# Design review: a minibinder for a bacterial multi-sensor kinase

The target, a multi-sensor signal transduction multi-kinase from Pseudomonadota (possibly one domain of it): MEVLWEDGDRVFHRQRRRGADGKWNPVLVVLSALEYPTPSSLGRLDHEYGLKDELDSAWAVRPLELVRDGSRTMLVLEDPGSEPLARRLGTAMETGLFLRLAIGIAAALGSVHQRGLVHKDIKPANILVKDKGAEVRLTGFGIASRLSRERQALDPRSGRGNACLHGP

The starting design, an 82-residue minibinder: MDKFDPAEFEKQFAKLEDALEKLRSEESIAFIKIIRKLLKGMLEKIEEIEKKGGEDNKEEVILNIEFYPEIREVLEKIAKEQ

Here is the predicted structure of the unmutated complex.
């Protein structure tokens, strides 16, 4: 099991798992970084898994499975072969790469908004990039919240309201 | 680094502006923090190019030096919406 990164709260491992198609596919396995996970840290894994049907692979890393083994909770995510943006910070960056990353990140954030969600934890460790910024996906939805149900039912894409889509 | 193409740059920049207009205020704040870190990397690249002084980097120099003010202006606009 290879540790890919950690953000002080969670640890990410890259593994392979047999998919429904009978092939071995790469996956990311997320664990609490704490030796003794707190209810809130475990709750964030549960919450992210609960969003699996609202997240789209075009802009997010989708949850595949939530595994409970004794006192341990593991969140299994699809693995697009990406790396966290945090690994690219602190080094020189070409303008072309900058533009691709900026566009990709903004587009992913816009997609979250269009789905009626607020991520609440956008940081370099939660932004996965591939192909020199050609693919950008978000992860870390453990504290994401849903916008008002009333506003979603009337117009899920509405940006017309002032602050109502951003709540409270 | 890809070859410089002003038409392609303008196209990509327009995509960025469109995407930014769709962000909510909370997401704009987080986005600005990330973009400032990316900008540090771009400024470091410009400094590397200036130290080398070589013609091997002409297109990269043009991209980084000529278009940095436009990127900064976009980020300042986003920050004001806070």
């Amino acid at each position: 099991m290879e540790v890919l990164w950690e953000d002080g709260d969670r640890v990410f491992h890259r593994q392979r798992r047999r998919g429904a198609d009978g092939k071995w596919n790469p996956v990311l396995v997320v664990l609490s970084a704490l030796e003794y996970p707190t209810p809130s840290s475990l709750g964030r894994l549960d919450h992210e898994y609960g969003l699996k049907d609202e997240l789209d692979s075009a802009w997010a890393v989708r949850p595949l499975e939530l595994v409970r083994d004794g006192s341990r909770t593991m969140l299994v995510l699809e693995d697009p072969g990406s790396e966290p943006l945090a690994r690219r910070l602190g080094t020189a960056m070409e303008t072309g790469l900058f533009l691709r990353l900026a566009i990709g990140i903004a587009a992913a954030l816009g997609s979250v908004h269009q789905r009626g969600l607020v991520h609440k934890d956008i940081k370099p460790a939660n932004i996965l990039v591939k192909d020199k910024g050609a693919e950008v996906r978000l992860t870390g939805f453990g504290i994401a919240s849903r916008l008002s149900r009333e506003r979603q039912a009337l117009d899920p894409r509405s940006g017309r309201g002032n602050a109502c889509l951003h709540g409270p | 680094m890809d070859k410089f193409d002003p038409a392609e740059f303008e196209k990509q920049f327009a995509k960025l502006e469109d995407a930014l207009e769709k962000l909510r205020s909370e997401e704009s704040i987080a986005f600005i923090k990330i973009i400032r870190k990316l900008l540090k990397g771009m400024l470091e690249k410009i400094e590397e190019i200036e130290k080398k002084g070589g013609e091997d980097n002409k297109e990269e120099v043009i991209l980084n030096i000529e278009f940095y003010p436009e990127i900064r202006e976009v980020l300042e606009k986003i920050a004001k919406e806070q």

The site is a largely hydrophobic helical surface on the target, including F98, A102, I103 and L109. Target residues A92 to T95 border one end, and H113 and the V118 to P124 loop border the other. The binder lays its second helix along this surface, flanked by its first and third. All mutations are in the binder, and every residue named above position 82 is the target's.

Structures and effects alike come from computational prediction, not from measurement. Each trial is compared with the working design, the best so far.

## 1. R24M and L39S

Binder loop residue R24 rests against target H113, and L39 in helix 2 against F98. Mutating both is predicted to destabilize the complex severely. No reliable binding pose emerges. Serine probably leaves the aromatic ring of F98 poorly covered, though the lost arginine may matter too.

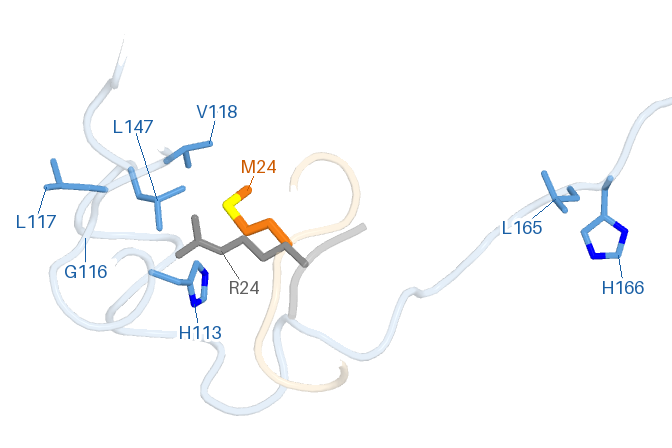
R24M near target H113, V118 and L147, with the old side chain gray, the new one orange and target residues blue. In every panel, a dashed line is a polar contact in that particular model; a bond that most other predictions lack is treated as absent in the text.

## 2. E60I and I71Q

In helix 3, E60 lies near the like-charged target E94, while I71 contacts F98. The variant comes out far behind in the prediction, and its placement is uncertain. Any relief of charge repulsion may be outweighed by putting a polar amide beside F98.

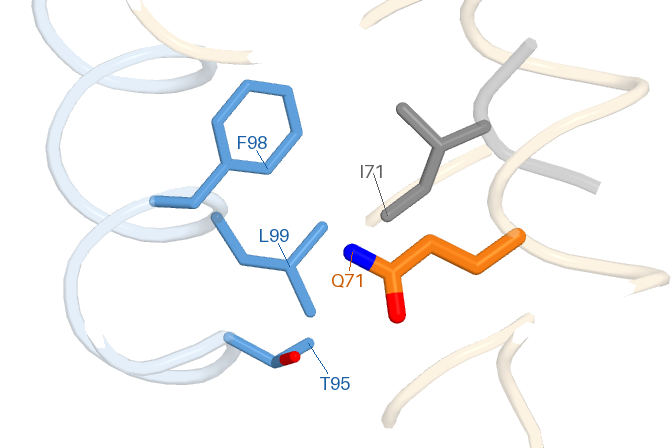
I71Q, laid onto the earlier pose, with target T95, F98 and L99.

## 3. L39V and K45G

Both sit in helix 2, L39 against target F98 and K45 against A92 and M93. The pair is predicted to be damaging, and the model finds no convincing pose. Valine has less reach than leucine, and glycine both removes a side chain and tends to loosen helices, so either could be responsible.

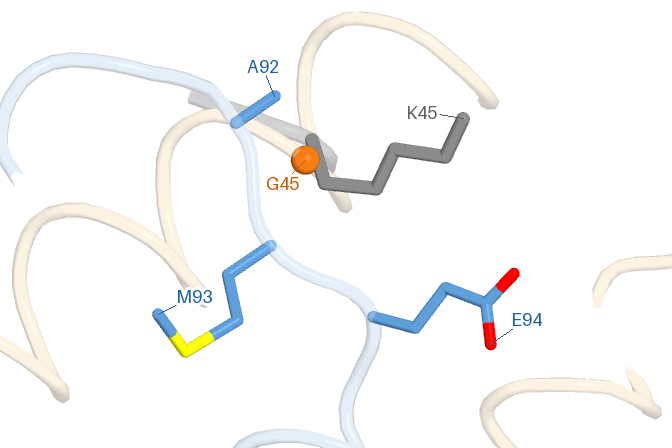
K45G beside target A92, M93 and E94.

## 4. L16Y and F31W

L16 in helix 1 meets target A102 and I103, and F31 in helix 2 covers I105, A106 and L109. Enlarging both is predicted to be highly damaging. The binder has no well-defined position, perhaps because the larger rings cannot fit so close to the target helix.

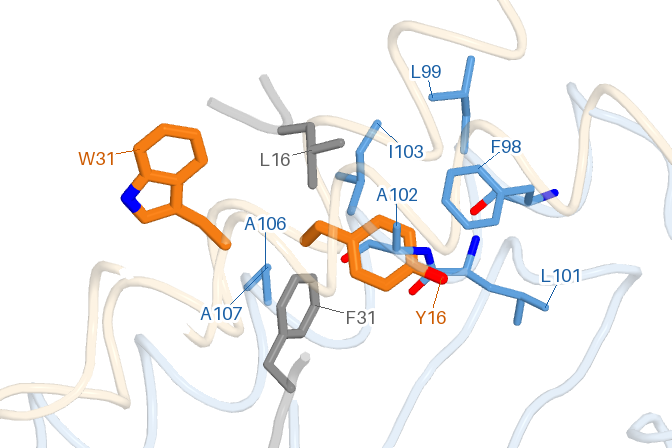
F31W and L16Y, laid onto the earlier pose, around target A102, I103 and A106.

## 5. E48Y and N64D

E48 in helix 2 only grazes target A92, whereas N64 in helix 3 hydrogen-bonds to T95, including its backbone. This variant comes out behind in the prediction, without a dependable pose. Aspartate lacks asparagine's hydrogen-bond donor and brings negative charge near E94, a plausible cost that cannot be separated from the tyrosine's effect.

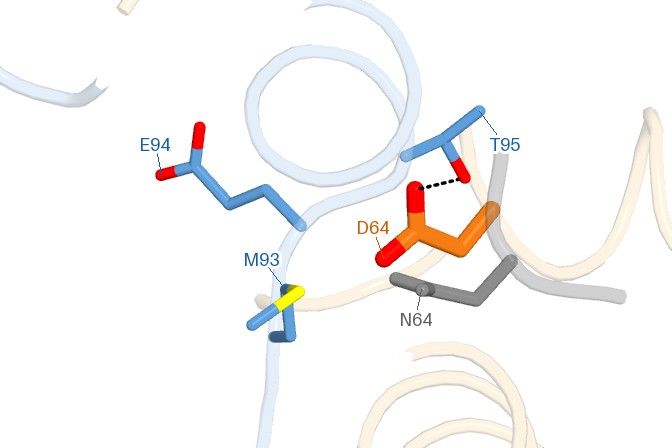
N64D with target M93, E94 and T95.

## 6. M1S and E27D

The terminal M1 has no lasting target contact, and loop residue E27 just brushes L109 and H113. These mutations are predicted to stabilize the complex, and both enter the working design.

D27 nestles among target L109, H113, V118, H119 and I122, hydrogen-bonding to H113 and to the backbone of H119 and K120. Binder S25 also bonds to H113, while E44 loses touch with A92. The shorter side chain seems to place its carboxylate where the target loop can hold it. Since S1 stays off the target, D27 is the likelier contributor, although it is not tested alone.

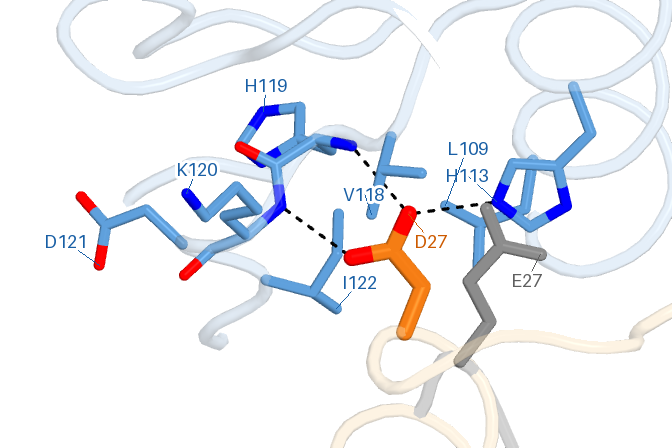
E27D among target L109, H113, H119, K120 and I122.

## 7. F31Y and K45Y

F31 lies on the target's I105, A106 and L109, and K45 starts out beside A92 and M93. Tyrosine at both positions is predicted to destabilize the complex greatly. No trustworthy pose results. As with tryptophan, position 31 may have no room for a larger, more polar ring, but both K45 replacements also accompany losses.

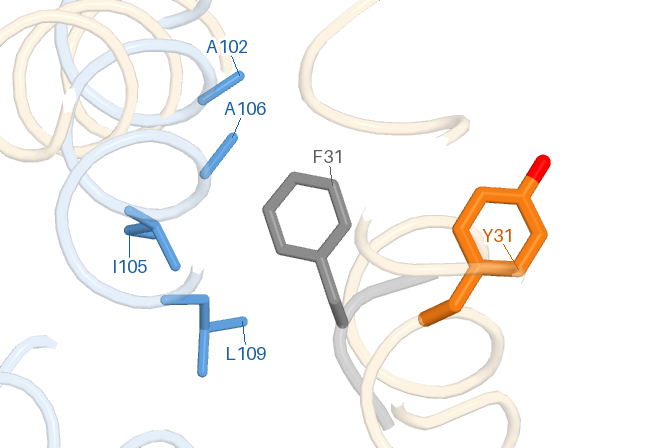
F31Y, laid onto the earlier pose, with target A102, I105, A106 and L109.

## 8. E26D and I78F

Loop residue E26 touches target V118 and K120, while I78 in helix 3 makes no consistent target contact. The variant comes out far ahead in the prediction and becomes the working design, which now carries M1S, E26D, E27D and I78F.

D26 keeps V118 and forms a salt bridge with target R151. Elsewhere, binder K15, E44 and L75 pick up I103, A92 and F98, respectively, while E60 leaves E94 and N64 loses a bond to the M93 backbone. The salt bridge is an appealing explanation, but F78, though off the target, might help by adjusting how the binder's helices pack.

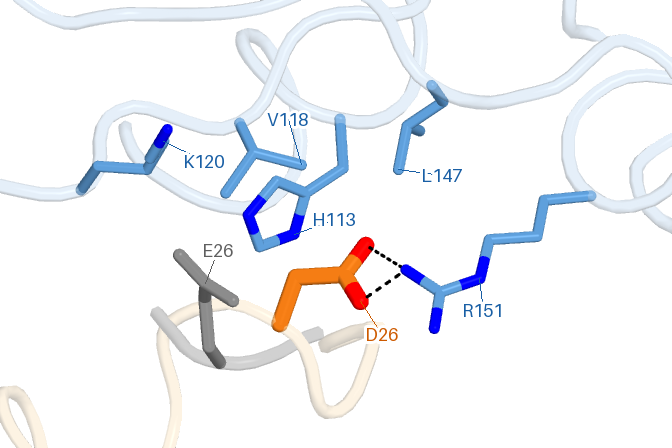
E26D with target V118, K120 and R151.

## 9. I46L and Q82N

Neither I46 in helix 2 nor the terminal Q82 steadily touches the target. Changing them is predicted to be very damaging. The new residues also stay clear, yet L63 and N64 lose hydrogen bonds at target T95 and Q12 leaves L99, while A19 gains A106. Direct contacts do not explain this, and a shift within the binder may be involved.

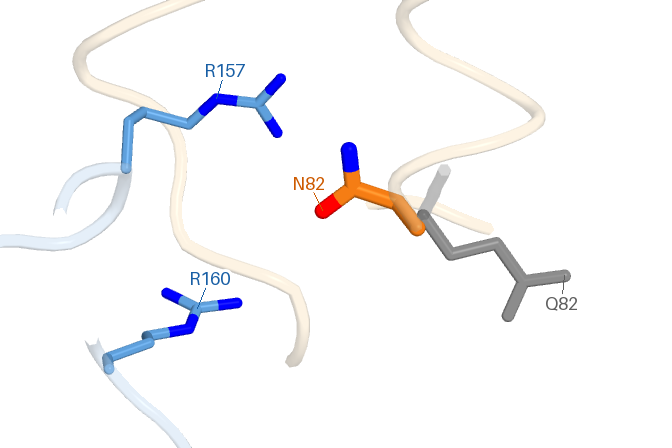
Q82N with target R157 and R160.

## 10. R24N and A79M

R24 leans on target H113, and A79 in helix 3 has no regular partner on the target. The prediction puts this pair behind. N24 contacts H113 and V118 and makes a backbone hydrogen bond to H113, which L23 now touches too. However, the K45 salt bridge to E94, the N64 bond to the T95 backbone and the K15 contact with I103 disappear. Gains at one end of the site may come at the other's expense.

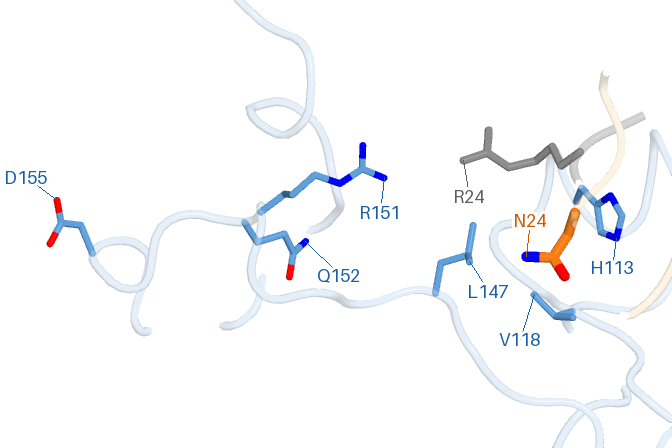
R24N near target H113, V118 and R151.

## 11. D2E and Q82N

D2, in the binder's opening loop, forms a salt bridge with target K132, and Q82 has no steady partner. The pair is predicted to be tolerated, with essentially no change, and the working design stays. E2 loses the bridge, N82 remains free, and R24 approaches the like-charged R151. The bridge appears dispensable, and the tolerance of Q82N here points to I46L as the likelier problem in trial 9.

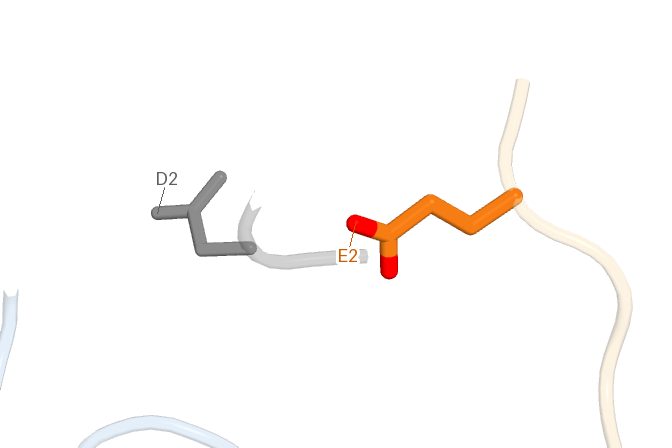
D2E, with the old binder laid onto the new pose and no target residue close enough to draw.

## 12. A19R and L38V

A19 in helix 1 lightly touches target I103 and A106, while L38 in helix 2 fills the space among L85, M93, F98 and L101. A large destabilization is predicted, with no credible pose. Valine probably underfills this pocket, and arginine may crowd the hydrophobic surface opposite position 19.

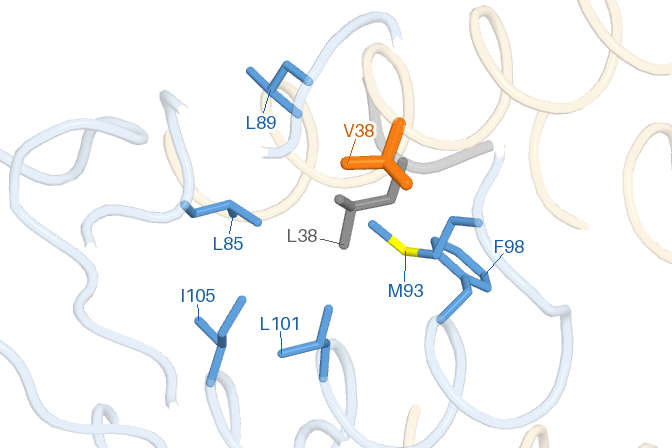
L38V among target L85, M93, F98 and L101.

## 13. D27W and G41L

D27 bonds to target H113 and the H119 and K120 backbone, and G41 in helix 2 makes a backbone-to-backbone hydrogen bond with M93. The variant falls far behind in the prediction and has no settled pose. Tryptophan cannot reproduce the carboxylate's bonds, and leucine may obstruct the close approach that glycine allows.

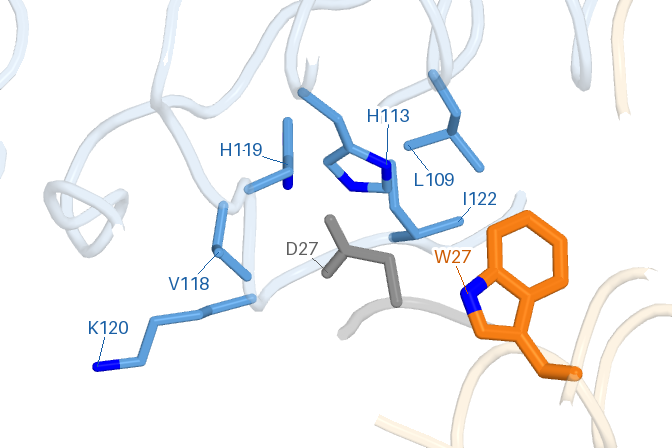
D27W, laid onto the earlier pose, with target H113, H119, K120 and I122.

## 14. I35F and L63N

I35 in helix 2 sits against target F98 and A102, and the backbone of L63 in helix 3 bonds to T95. The combination is predicted to be strongly damaging. F35 keeps the same partners, but N63 loses T95. L38 gains A102, while Q12 and L75 leave L99 and F98. A bulkier ring or the loss of leucine could be displacing the flanking helices.

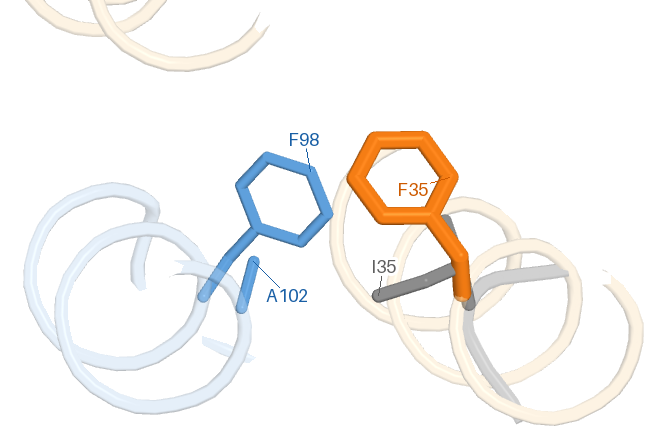
I35F against target F98 and A102.

## 15. I34F and E44Y

In helix 2, I34 contacts target K123, P124 and I127, and E44 touches A92 and bonds to its backbone. These aromatic replacements are predicted to destabilize the complex sharply, leaving the binding mode unresolved. Phenylalanine may be the wrong shape for the recess at P124, and tyrosine may forfeit the A92 bond.

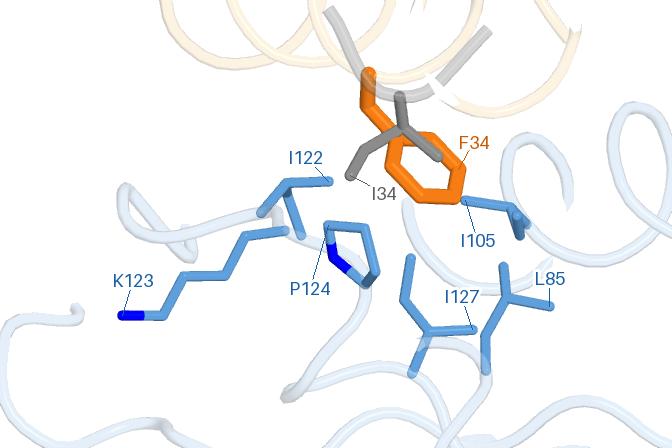
I34F near target K123, P124 and I127.

## 16. I34L and L75I

I34 meets target K123, P124 and I127, and L75 in helix 3 reaches F98. Swapping these isomers leaves the design far behind in the prediction. L34 touches L85 and P124 but misses K123 and I127, and I75 loses F98. L23 trades A106 for H113, and K45 loses packing on M93 and E94. With size and hydrophobicity unchanged, side-chain branching probably matters at one or both positions.

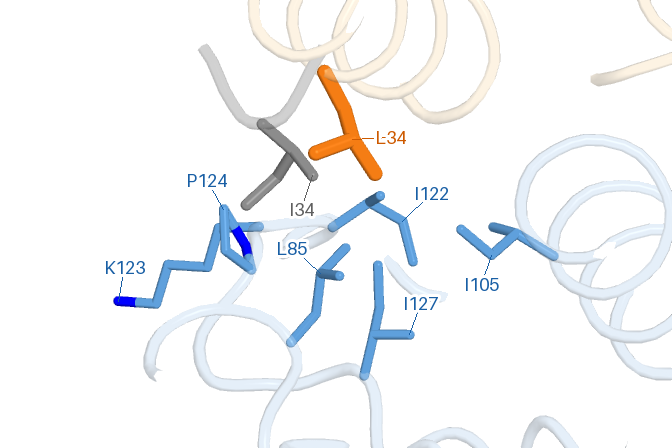
L34 in place of I34, near target L85, K123, P124 and I127.

## 17. L38E and G41L

L38 occupies the target pocket of L85, M93, F98 and L101, and G41 bonds to the M93 backbone. The pair is predicted to be severely damaging. The binder shifts, E38 keeps only F98, and L41 touches A92 instead of bonding to M93. F31 gains A102, but I34, K37 and E44 lose I127, L89 and A92, respectively. Like valine, glutamate seems a poor filler for this pocket, with the added cost of burying charge. Leucine at 41 may also push the backbones apart.

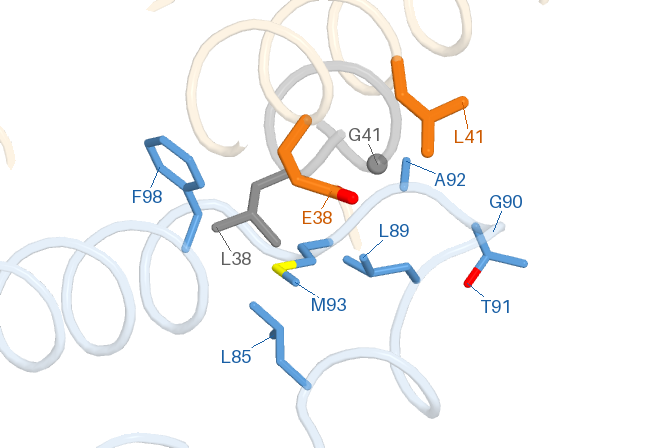
L38E and G41L near target L85, A92, M93 and F98.

## 18. N64V and I71S

In helix 3, N64 hydrogen-bonds to target T95 and I71 lies against F98. This variant is predicted to destabilize the complex substantially. V64 merely touches T95, and S71 loses F98. L63 also loses its T95 bond, and Q12 and K15 leave L99 and I103, although A19 gains A106. Together with trials 2 and 5, this suggests that position 64 needs its amide, position 71 its hydrophobic bulk, or both.

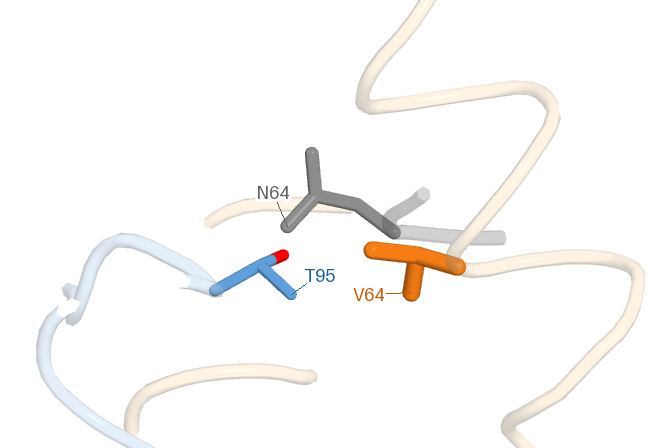
N64V beside target T95, with the old binder laid onto the new pose.

## The resulting design

The best design comes from trial 8 and carries M1S, E26D, E27D and I78F. It is predicted to be far ahead of the start, with a confidently modelled interface.

Its sequence: SDKFDPAEFEKQFAKLEDALEKLRSDDSIAFIKIIRKLLKGMLEKIEEIEKKGGEDNKEEVILNIEFYPEIREVLEKFAKEQ

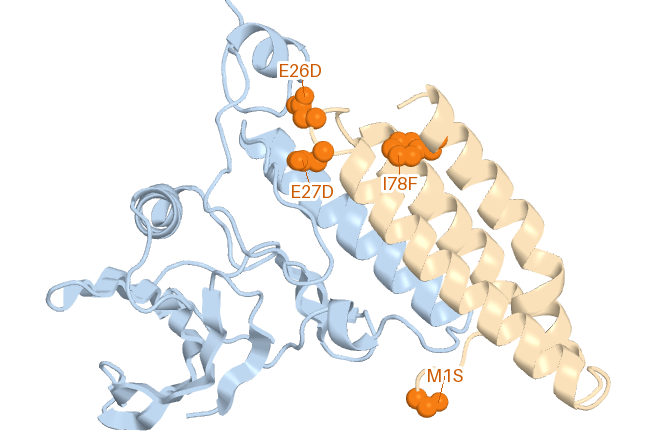
The final complex, with the target pale blue, the binder pale orange and side chains that differ from the start as orange spheres.

## What this target wants

The predictions favor a closely fitted hydrophobic core. Binder L38 fills the pocket beside target M93 and F98, and I35, L39, M42, I71 and L75 surround F98. L16 and F31 cover the target helix from A102 to L109, and I34 fits against P124.

At the edges, they favor short polar side chains: D27 for target H113 and the H119 and K120 backbone, D26 for R151, and N64 for T95. Glycine at 41 appears to let the binder's backbone reach M93.

The predictions argue against larger aromatics, smaller side chains or polar groups in the core, and even isomer swaps accompany large losses. The D2 salt bridge and residue 82 look more forgiving, but positions off the interface, such as 46, may still matter. Because mutations come in pairs, each single-position preference remains an inference.